# Side-chain changes in a minibinder against a Thermotogae HEAT repeat protein

Target, a HEAT repeat domain-containing protein from Thermotogae: MEREELINRIVEEKGVEAAPVLLSLLVSEDSETAQICFDALIQMGKDVVPFLIEKMRSEDIDPVSRLYLADLAGEIGDIRAVTHLYELLSKYSDERSQIVIYEALARLGEGEKVVDVLALMLEENYDAELQDQLIMALSNTDSSVAVKALAGFYGNKLADKSAKAFALEGIHSILARRHELKNYLLSLHNGKEIAERLYQWQKEI

Starting binder, 69 residues: MMTRDEALKRLGIEGEDFKKAKEVAEEKAKKNGITEEELVEKYLKDFPAEKYSLAEVIVIIFVYVLLPN

Modelled complex:
């Protein structure tokens, strides 16, 4: 309540003039301060993107903090960040970091270009945290390749029950945005089972 | 009561952005002929510190006191 009122006041009274300061605080060590700045920058919207791109290219911030900027770019949804996110990928060799950038790209309309890499990563990974990140990233691609990858993961008897439920949610989200992919889902060997489970989930909710 | 430096130090916020914020506060205090503590209190009268968390106070200080405009 008080925090939400403070954020509204900052956005109304200062506007994008505060963006450089908020971005500097966002990359600080303090997660509570960073969250306040993150929320304010999202509320300001696309007008902060030039400042965001400048900060993302800065040499003075640490690699983890730079990933917060990638996440912010995906949340704001301005395609001006796309080129800079592809450039940023070359700075990271670990999958955990790369998935953050791929998810941001997917949110920015680059899903079809990144979905094959994400699908391969999901097929090869047994780390529960990475699996959850990959499922979320695939869900944002809105691609038939993602529907197939998530369906395959759901059918894997070795996969964790909570991750399988998350994969179902991912397929549901893609179909909500691209209903025409339902026929593609039904063409998959376990597609009817998945479609029936999603139908029953919707009736009970 | 709590100064900007004390709040930032207590949270461990350091580096280039802290140095720049400190420089801005020093320049503003000089131009107004007052201490940095007086500068903070002058701008924060509309933001009673007891109503906000430490993180919120830090954001208020940077946005309202230390932002050049």
């Amino acid at each position: 309540m008080e925090r939400e009122e403070l954020i509204n006041r900052i956005v109304e009274e200062k506007g994008v003039e505060a963006a450089p300061v908020l971005l500097s605080l966002l990359v600080s060590e303090d997660s509570e301060t960073a969250q306040i700045c993150f929320d304010a920058l999202i509320q300001m919207g696309k007008d902060v993107v030039p400042f965001l791109i400048e900060k993302m290219r800065s040499e003075d911030i640490d690699p983890v903090s730079r990933l917060y900027l990638a996440d912010l770019a995906g949340e704001i949804g301005d395609i001006r960040a796309v080129t800079h996110l592809y450039e940023l990928l070359s700075k990271y060799s670990d999958e955990r970091s790369q998935i953050v950038i791929y998810e941001a790209l997917a949110r920015l309309g680059e899903g079809e270009k990144v979905v094959d890499v994400l699908a391969l990563m999901l097929e090869e990974n047994y780390d529960a945290e990475l699996q959850d990140q990959l499922i979320m990233a695939l869900s944002n691609t809105d691609s038939s390749v993602a529907v197939k990858a998530l369906a395959g993961f759901y059918g894997n008897k070795l996969a964790d029950k909570s991750a399988k439920a998350f994969a179902l949610e991912g397929i549901h989200s893609i179909l909500a945005r691209r209903h025409e992919l339902k026929n593609y889902l039904l063409s998959l060997h376990n597609g009817k089972e998945i479609a029936e489970r999603l139908y029953q989930w919707q009736k009970e909710i | 009561m709590m100064t900007r430096d004390e709040a930032l130090k207590r949270l461990g916020i350091e580096g280039e952005d802290f140095k720049k914020a400190k420089e801005v506060a020093e320049e503003k205090a000089k131009k107004n002929g007052i201490t940095e503590e007086e500068l903070v209190e002058k701008y924060l009268k509309d933001f009673p510190a007891e109503k906000y968390s430490l993180a919120e106070v830090i954001v208020i200080i940077f946005v309202y006191v230390l932002l050049p405009n």

The site comprised the target's N-terminus and nearby helices, where hydrophobic Leu6, Ile10, Val21, Leu25 and Ile36 lay among charged Arg3, Arg9, Glu13, Lys14 and Glu32. The starting binder met this surface with its fourth helix and the loops on either side.

All structures were computed rather than measured, so every effect on binding is a prediction. Each design was made from, and compared with, the best one so far, called the reference.

## The face around target Leu6, Arg9 and Glu13

Phe47→Leu was expected to weaken binding. In the starting binder, Phe47 reached from the loop before helix 4 to rest against target Leu6 and Arg9. The leucine variant could not be placed reliably on the target, so its contacts were unknown. A broad ring may cover a leucine and the long arm of an arginine better than a smaller, branched side chain can. Phe47 was retained.

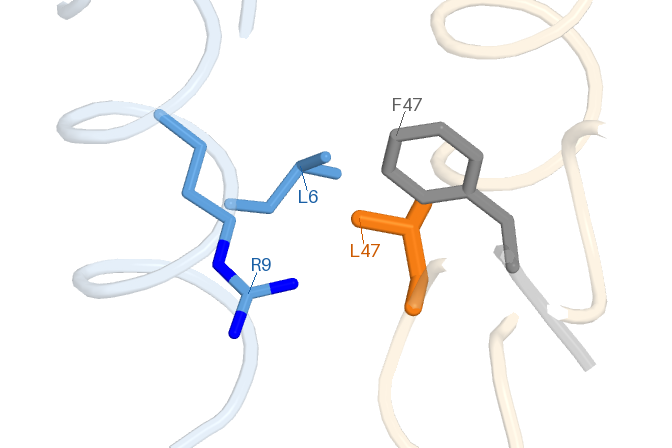
Binder Phe47→Leu beside target Leu6 and Arg9, with the old side chain in gray, the new one in orange and target residues in blue. Only one of the repeated predictions is pictured each time, with dashes for its possible hydrogen bonds; some don't hold up in repeat predictions, and the text doesn't count them.

The computed verdict on Tyr64→Phe was steady binding. On helix 4, Tyr64 had hydrogen-bonded to target Glu13 and lain against Glu13 and Lys14. Phenylalanine, lacking the hydroxyl, gave up the bond but kept both neighbors and added target Arg9 and Ile10, while some contacts shifted elsewhere. Wider nonpolar packing may have offset the lost bond. The starting binder remained the reference.

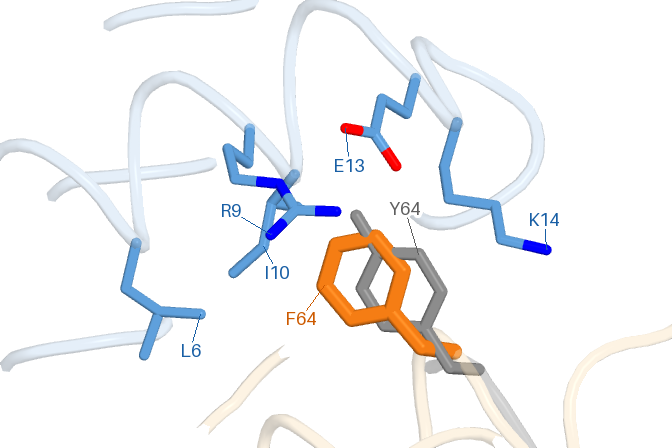
Binder Tyr64→Phe with target Leu6, Arg9, Ile10, Glu13 and Lys14.

The bottom line on Arg4→Ile + Glu56→Met + Phe62→Tyr was greatly improved predicted binding. Binder position 4, on helix 1, made no lasting target contact with either side chain. On helix 4, Glu56 had touched target Arg3 and Leu6 and formed a salt bridge with Arg3. Methionine lost the bridge, kept the packing and extended it to target Met1 and Glu2. Tyr62 stayed against target Leu25 but lacked the contact that Phe62 had made with Val21.

A flexible, nonpolar side chain lying along the target's N-terminus was a plausible source of the gain, although this design could not separate the three changes. All three entered the new reference.

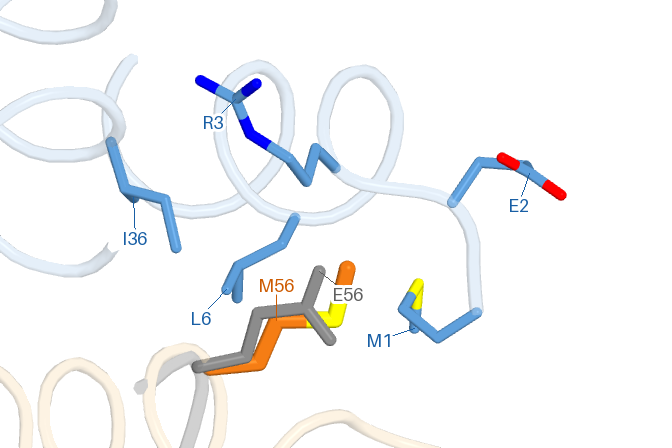
Binder Glu56→Met with target Met1, Glu2, Arg3, Leu6 and Ile36.

Carrying Met56→Gln, the binder was predicted to be severely impaired relative to the reference. Where methionine had spanned target Met1, Glu2, Arg3 and Leu6, glutamine touched only Leu6. The two side chains are similar in length, which suggested that this spot suited a nonpolar thioether much better than an amide, a group that is costly to remove from water. Met56 was kept.

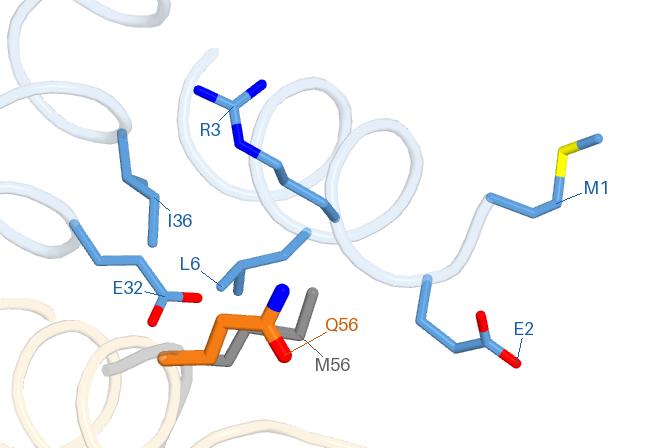
Binder Met56→Gln with target Met1, Glu2, Arg3, Leu6, Glu32 and Ile36.

## Helix 4 against the target helices

When Val63→Phe was tried, modeled binding dropped sharply. In the reference, Val63 sat against target Lys14 and Leu22. Phenylalanine kept Lys14 but met Ile10 in place of Leu22, and binder Phe47 and Val59 picked up contacts with target Met1 and Leu6, respectively. The ring may have been too large for the space between the helices, shifting how the binder sat. The change was rejected.

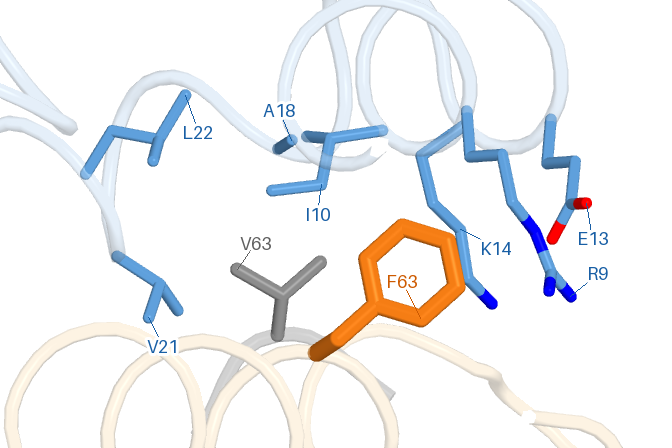
Binder Val63→Phe amid target residues including Ile10, Lys14, Ala18 and Leu22.

Binding after Val63→Tyr was, as a tentative prediction, greatly reduced. No dependable bound arrangement emerged to show what replaced valine's contacts with target Lys14 and Leu22. Since both aromatic residues fared badly here, excess bulk was a likelier cause than the hydroxyl alone. Val63 stayed.

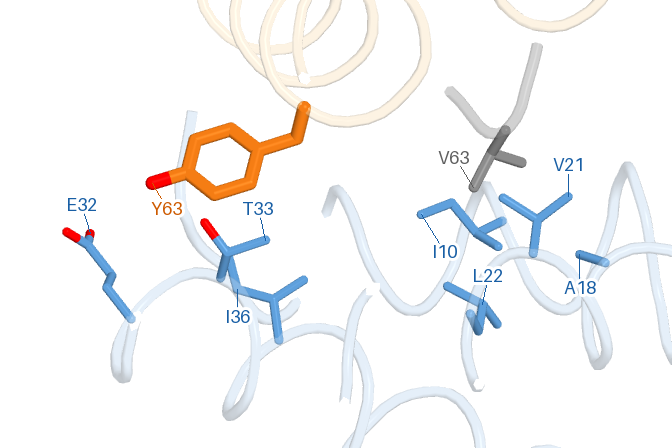
Binder Val63→Tyr laid onto the reference pose, with target residues including Ile10, Ala18, Val21, Leu22 and Ile36.

Tyr64→Glu was expected to weaken binding markedly. The reference tyrosine hydrogen-bonded to target Glu13 and leaned on Lys14, whereas the variant's position on the target was uncertain. Glutamate removed the ring and would bring a negative charge near Glu13. Given that phenylalanine had been tolerated earlier, lost packing or charge repulsion probably mattered more than the missing hydroxyl. Tyr64 was retained.

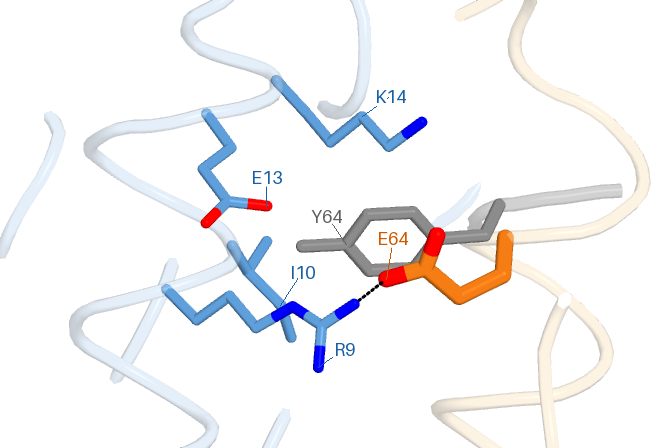
Binder Tyr64→Glu with target Arg9, Ile10, Glu13 and Lys14.

For Met56→Leu + Ile60→Tyr + Tyr64→Ile, the computed verdict was much worse binding. Leu56 held target Arg3 and Leu6 and gained Ile36, but no longer reached Met1 or Glu2. Tyr60 touched target Leu6, as isoleucine had. Ile64 met target Arg9 and Ile10 instead of Glu13 and Lys14, and binder Asp46 and Phe47 both lost their hold on Arg9. Shorter reach at 56, added bulk at 60 and the missing ring at 64 could each have contributed. None was carried forward.

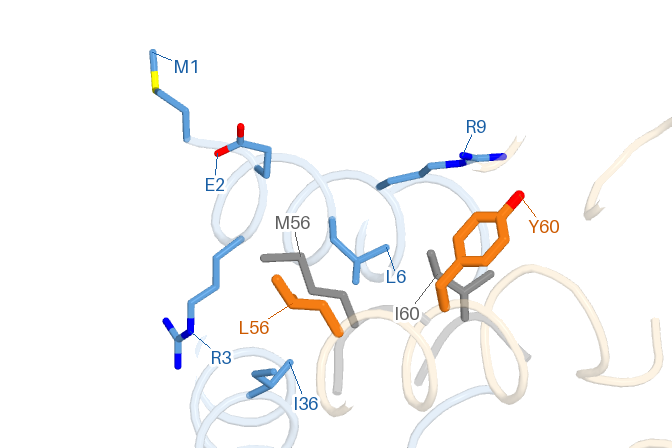
Binder Met56→Leu + Ile60→Tyr with target Met1, Glu2, Arg3, Leu6, Arg9 and Ile36.

The net result of Leu66→Thr was improved predicted binding. At the end of helix 4, both side chains rested on target Val21, so the contacts did not explain the gain. One possibility was that threonine, with a methyl group for packing and a hydroxyl for solvent, better suited the edge of the hydrophobic patch. Thr66 joined the reference.

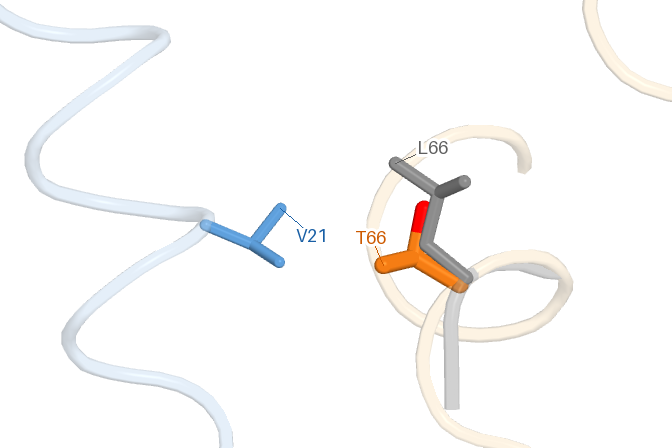
Binder Leu66→Thr beside target Val21.

With Tyr62→Val, the binder was strongly impaired in modeled binding compared with this reference. Here Tyr62 touched target Val21 and Leu25, and so did valine, although its short side chain probably covered less of them. Farther away, binder Pro48 and Glu50 lost contact with target Met1, and binder Lys28 came near the like charge of target Lys14. Binder Asp46 gained a salt bridge to target Arg9. Together these shifts suggested that the binder had settled differently around the smaller residue. Tyr62 was kept.

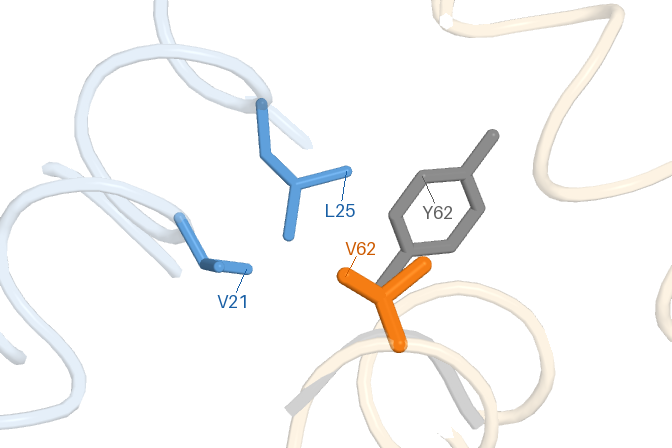
Binder Tyr62→Val with target Val21 and Leu25.

## The loop facing target Met1 and Arg9

Asp46→Glu + Lys51→Met + Tyr52→Val was tried, and predicted binding fell steeply. Position 46 exchanged a backbone hydrogen bond to target Arg9 for a salt bridge. Met51 lay against target Glu2 and lacked the backbone-to-backbone bond that Lys51 had made with Met1. Val52 had no lasting partner, whereas Tyr52 had packed against target Met1. Binder Pro48 and Glu50 also let go of that residue. The loop's release of Met1 offered a likely explanation, but no single change could be blamed. The reference was unchanged.

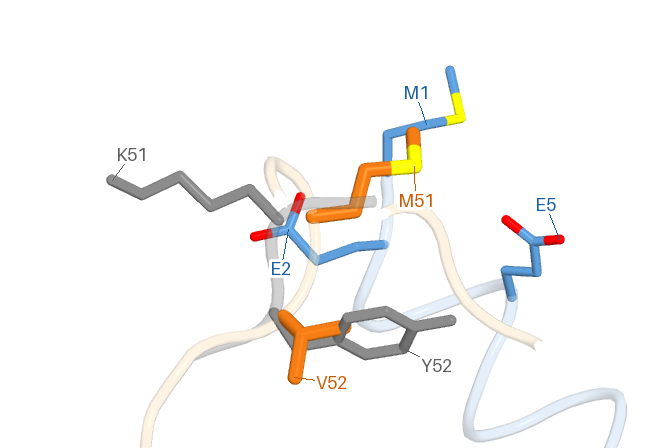
Binder Lys51→Met + Tyr52→Val with target Met1, Glu2 and Glu5.

Binding after Asp46→Pro was tentatively predicted to improve. The backbone hydrogen bond to target Arg9 persisted, and no new contact accounted for the difference. Proline restricts backbone motion while leaving its carbonyl free to accept a hydrogen bond, so it may have held the loop in a shape suited to the target. Pro46 was carried into the reference.

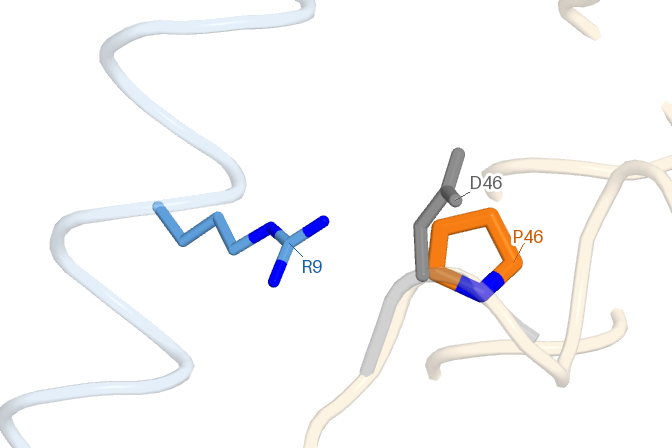
Binder Asp46→Pro beside target Arg9.

Glu50→Asn was expected to weaken binding substantially. Glu50 had hydrogen-bonded to the backbone of target Met1, despite lying near the like charge of target Glu5. Asparagine would remove that repulsion, yet the variant yielded no trustworthy placement. The shorter, neutral side chain may have been unable to hold the target's N-terminus as glutamate did. Glu50 stayed.

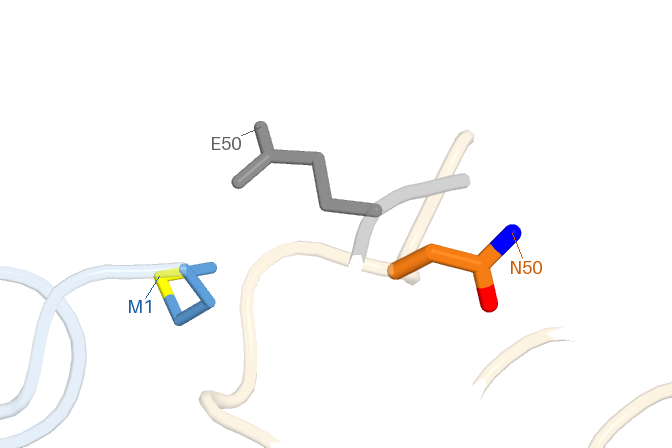
Binder Glu50→Asn laid onto the reference pose, beside target Met1.

The modeled verdict on Glu50→Phe + Tyr52→Ser + Val59→Ile was far poorer binding. In the reference, Glu50 and Tyr52 both engaged target Met1, while Val59 on helix 4 met target Ile36. The variant complex was too uncertain for new contacts to be assigned. Phenylalanine lacks glutamate's hydrogen-bonding group, serine offers little packing surface, and isoleucine adds bulk, so any of the three might have done harm. All were set aside.

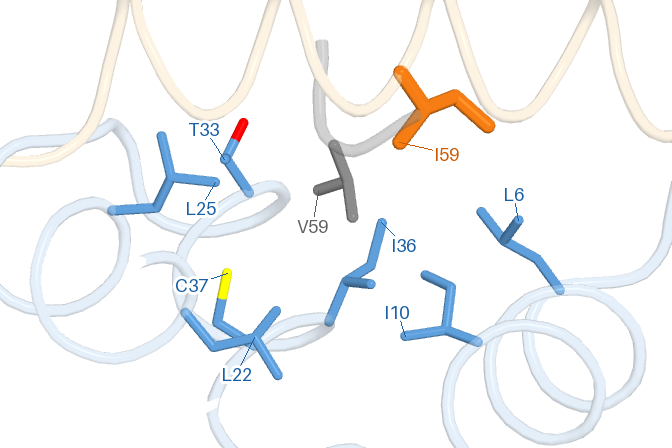
Binder Val59→Ile laid onto the reference pose, with target residues including Leu6, Ile10, Leu22, Leu25 and Ile36.

## The patch at target Leu25

The bottom line on Tyr62→Ile was essentially unaffected predicted binding. Isoleucine lay against target Leu25 just as tyrosine did, so a ring appeared unnecessary. Valine, only one carbon smaller, had fared much worse in an earlier reference, which suggested that this position needed sufficient nonpolar reach. Tyr62 remained in place.

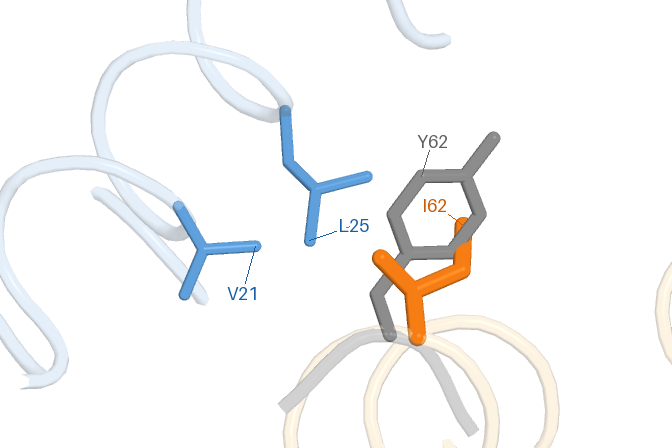
Binder Tyr62→Ile with target Val21 and Leu25.

## The interface as a whole

The best design carried Arg4→Ile + Asp46→Pro + Glu56→Met + Phe62→Tyr + Leu66→Thr. It was predicted to bind far better than the starting binder, and its interface was modeled with confidence.

Its sequence was: MMTIDEALKRLGIEGEDFKKAKEVAEEKAKKNGITEEELVEKYLKPFPAEKYSLAMVIVIIYVYVTLPN

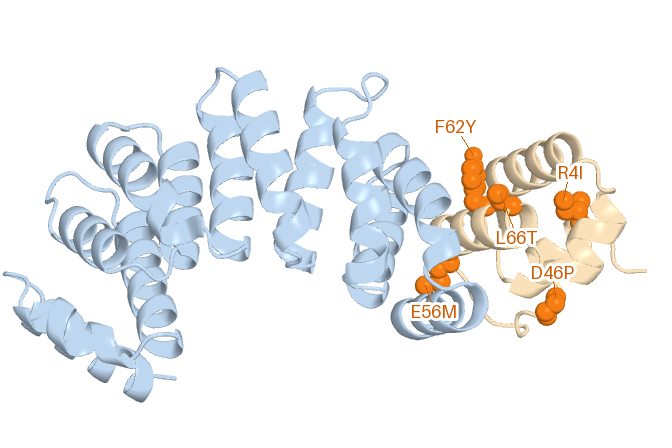
The final complex, with the target in pale blue, the binder in pale orange and side chains that differ from the start as orange spheres.

The predictions favored a largely nonpolar binder helix with side chains sized to the target's surface. They preferred long, flexible methionine at 56 for the target's N-terminal residues, compact valine at 63 and threonine over leucine at 66. Position 62 accepted tyrosine or isoleucine against target Leu25, and position 64 did best with an aromatic ring beside target Glu13 and Lys14. Binder Val59 and Ile60 supplied further packing but were never changed alone.

In the binder loop, the predictions favored proline at 46 and phenylalanine at 47 beside target Arg9, and glutamate at 50, which held target Met1 together with Pro48, Tyr52 and the backbone of Lys51. They argued against a polar amide at 56, aromatic bulk at 63, a negative charge at 64, a side chain as short as valine at 62, and loop changes that gave up the hold on the target's N-terminus.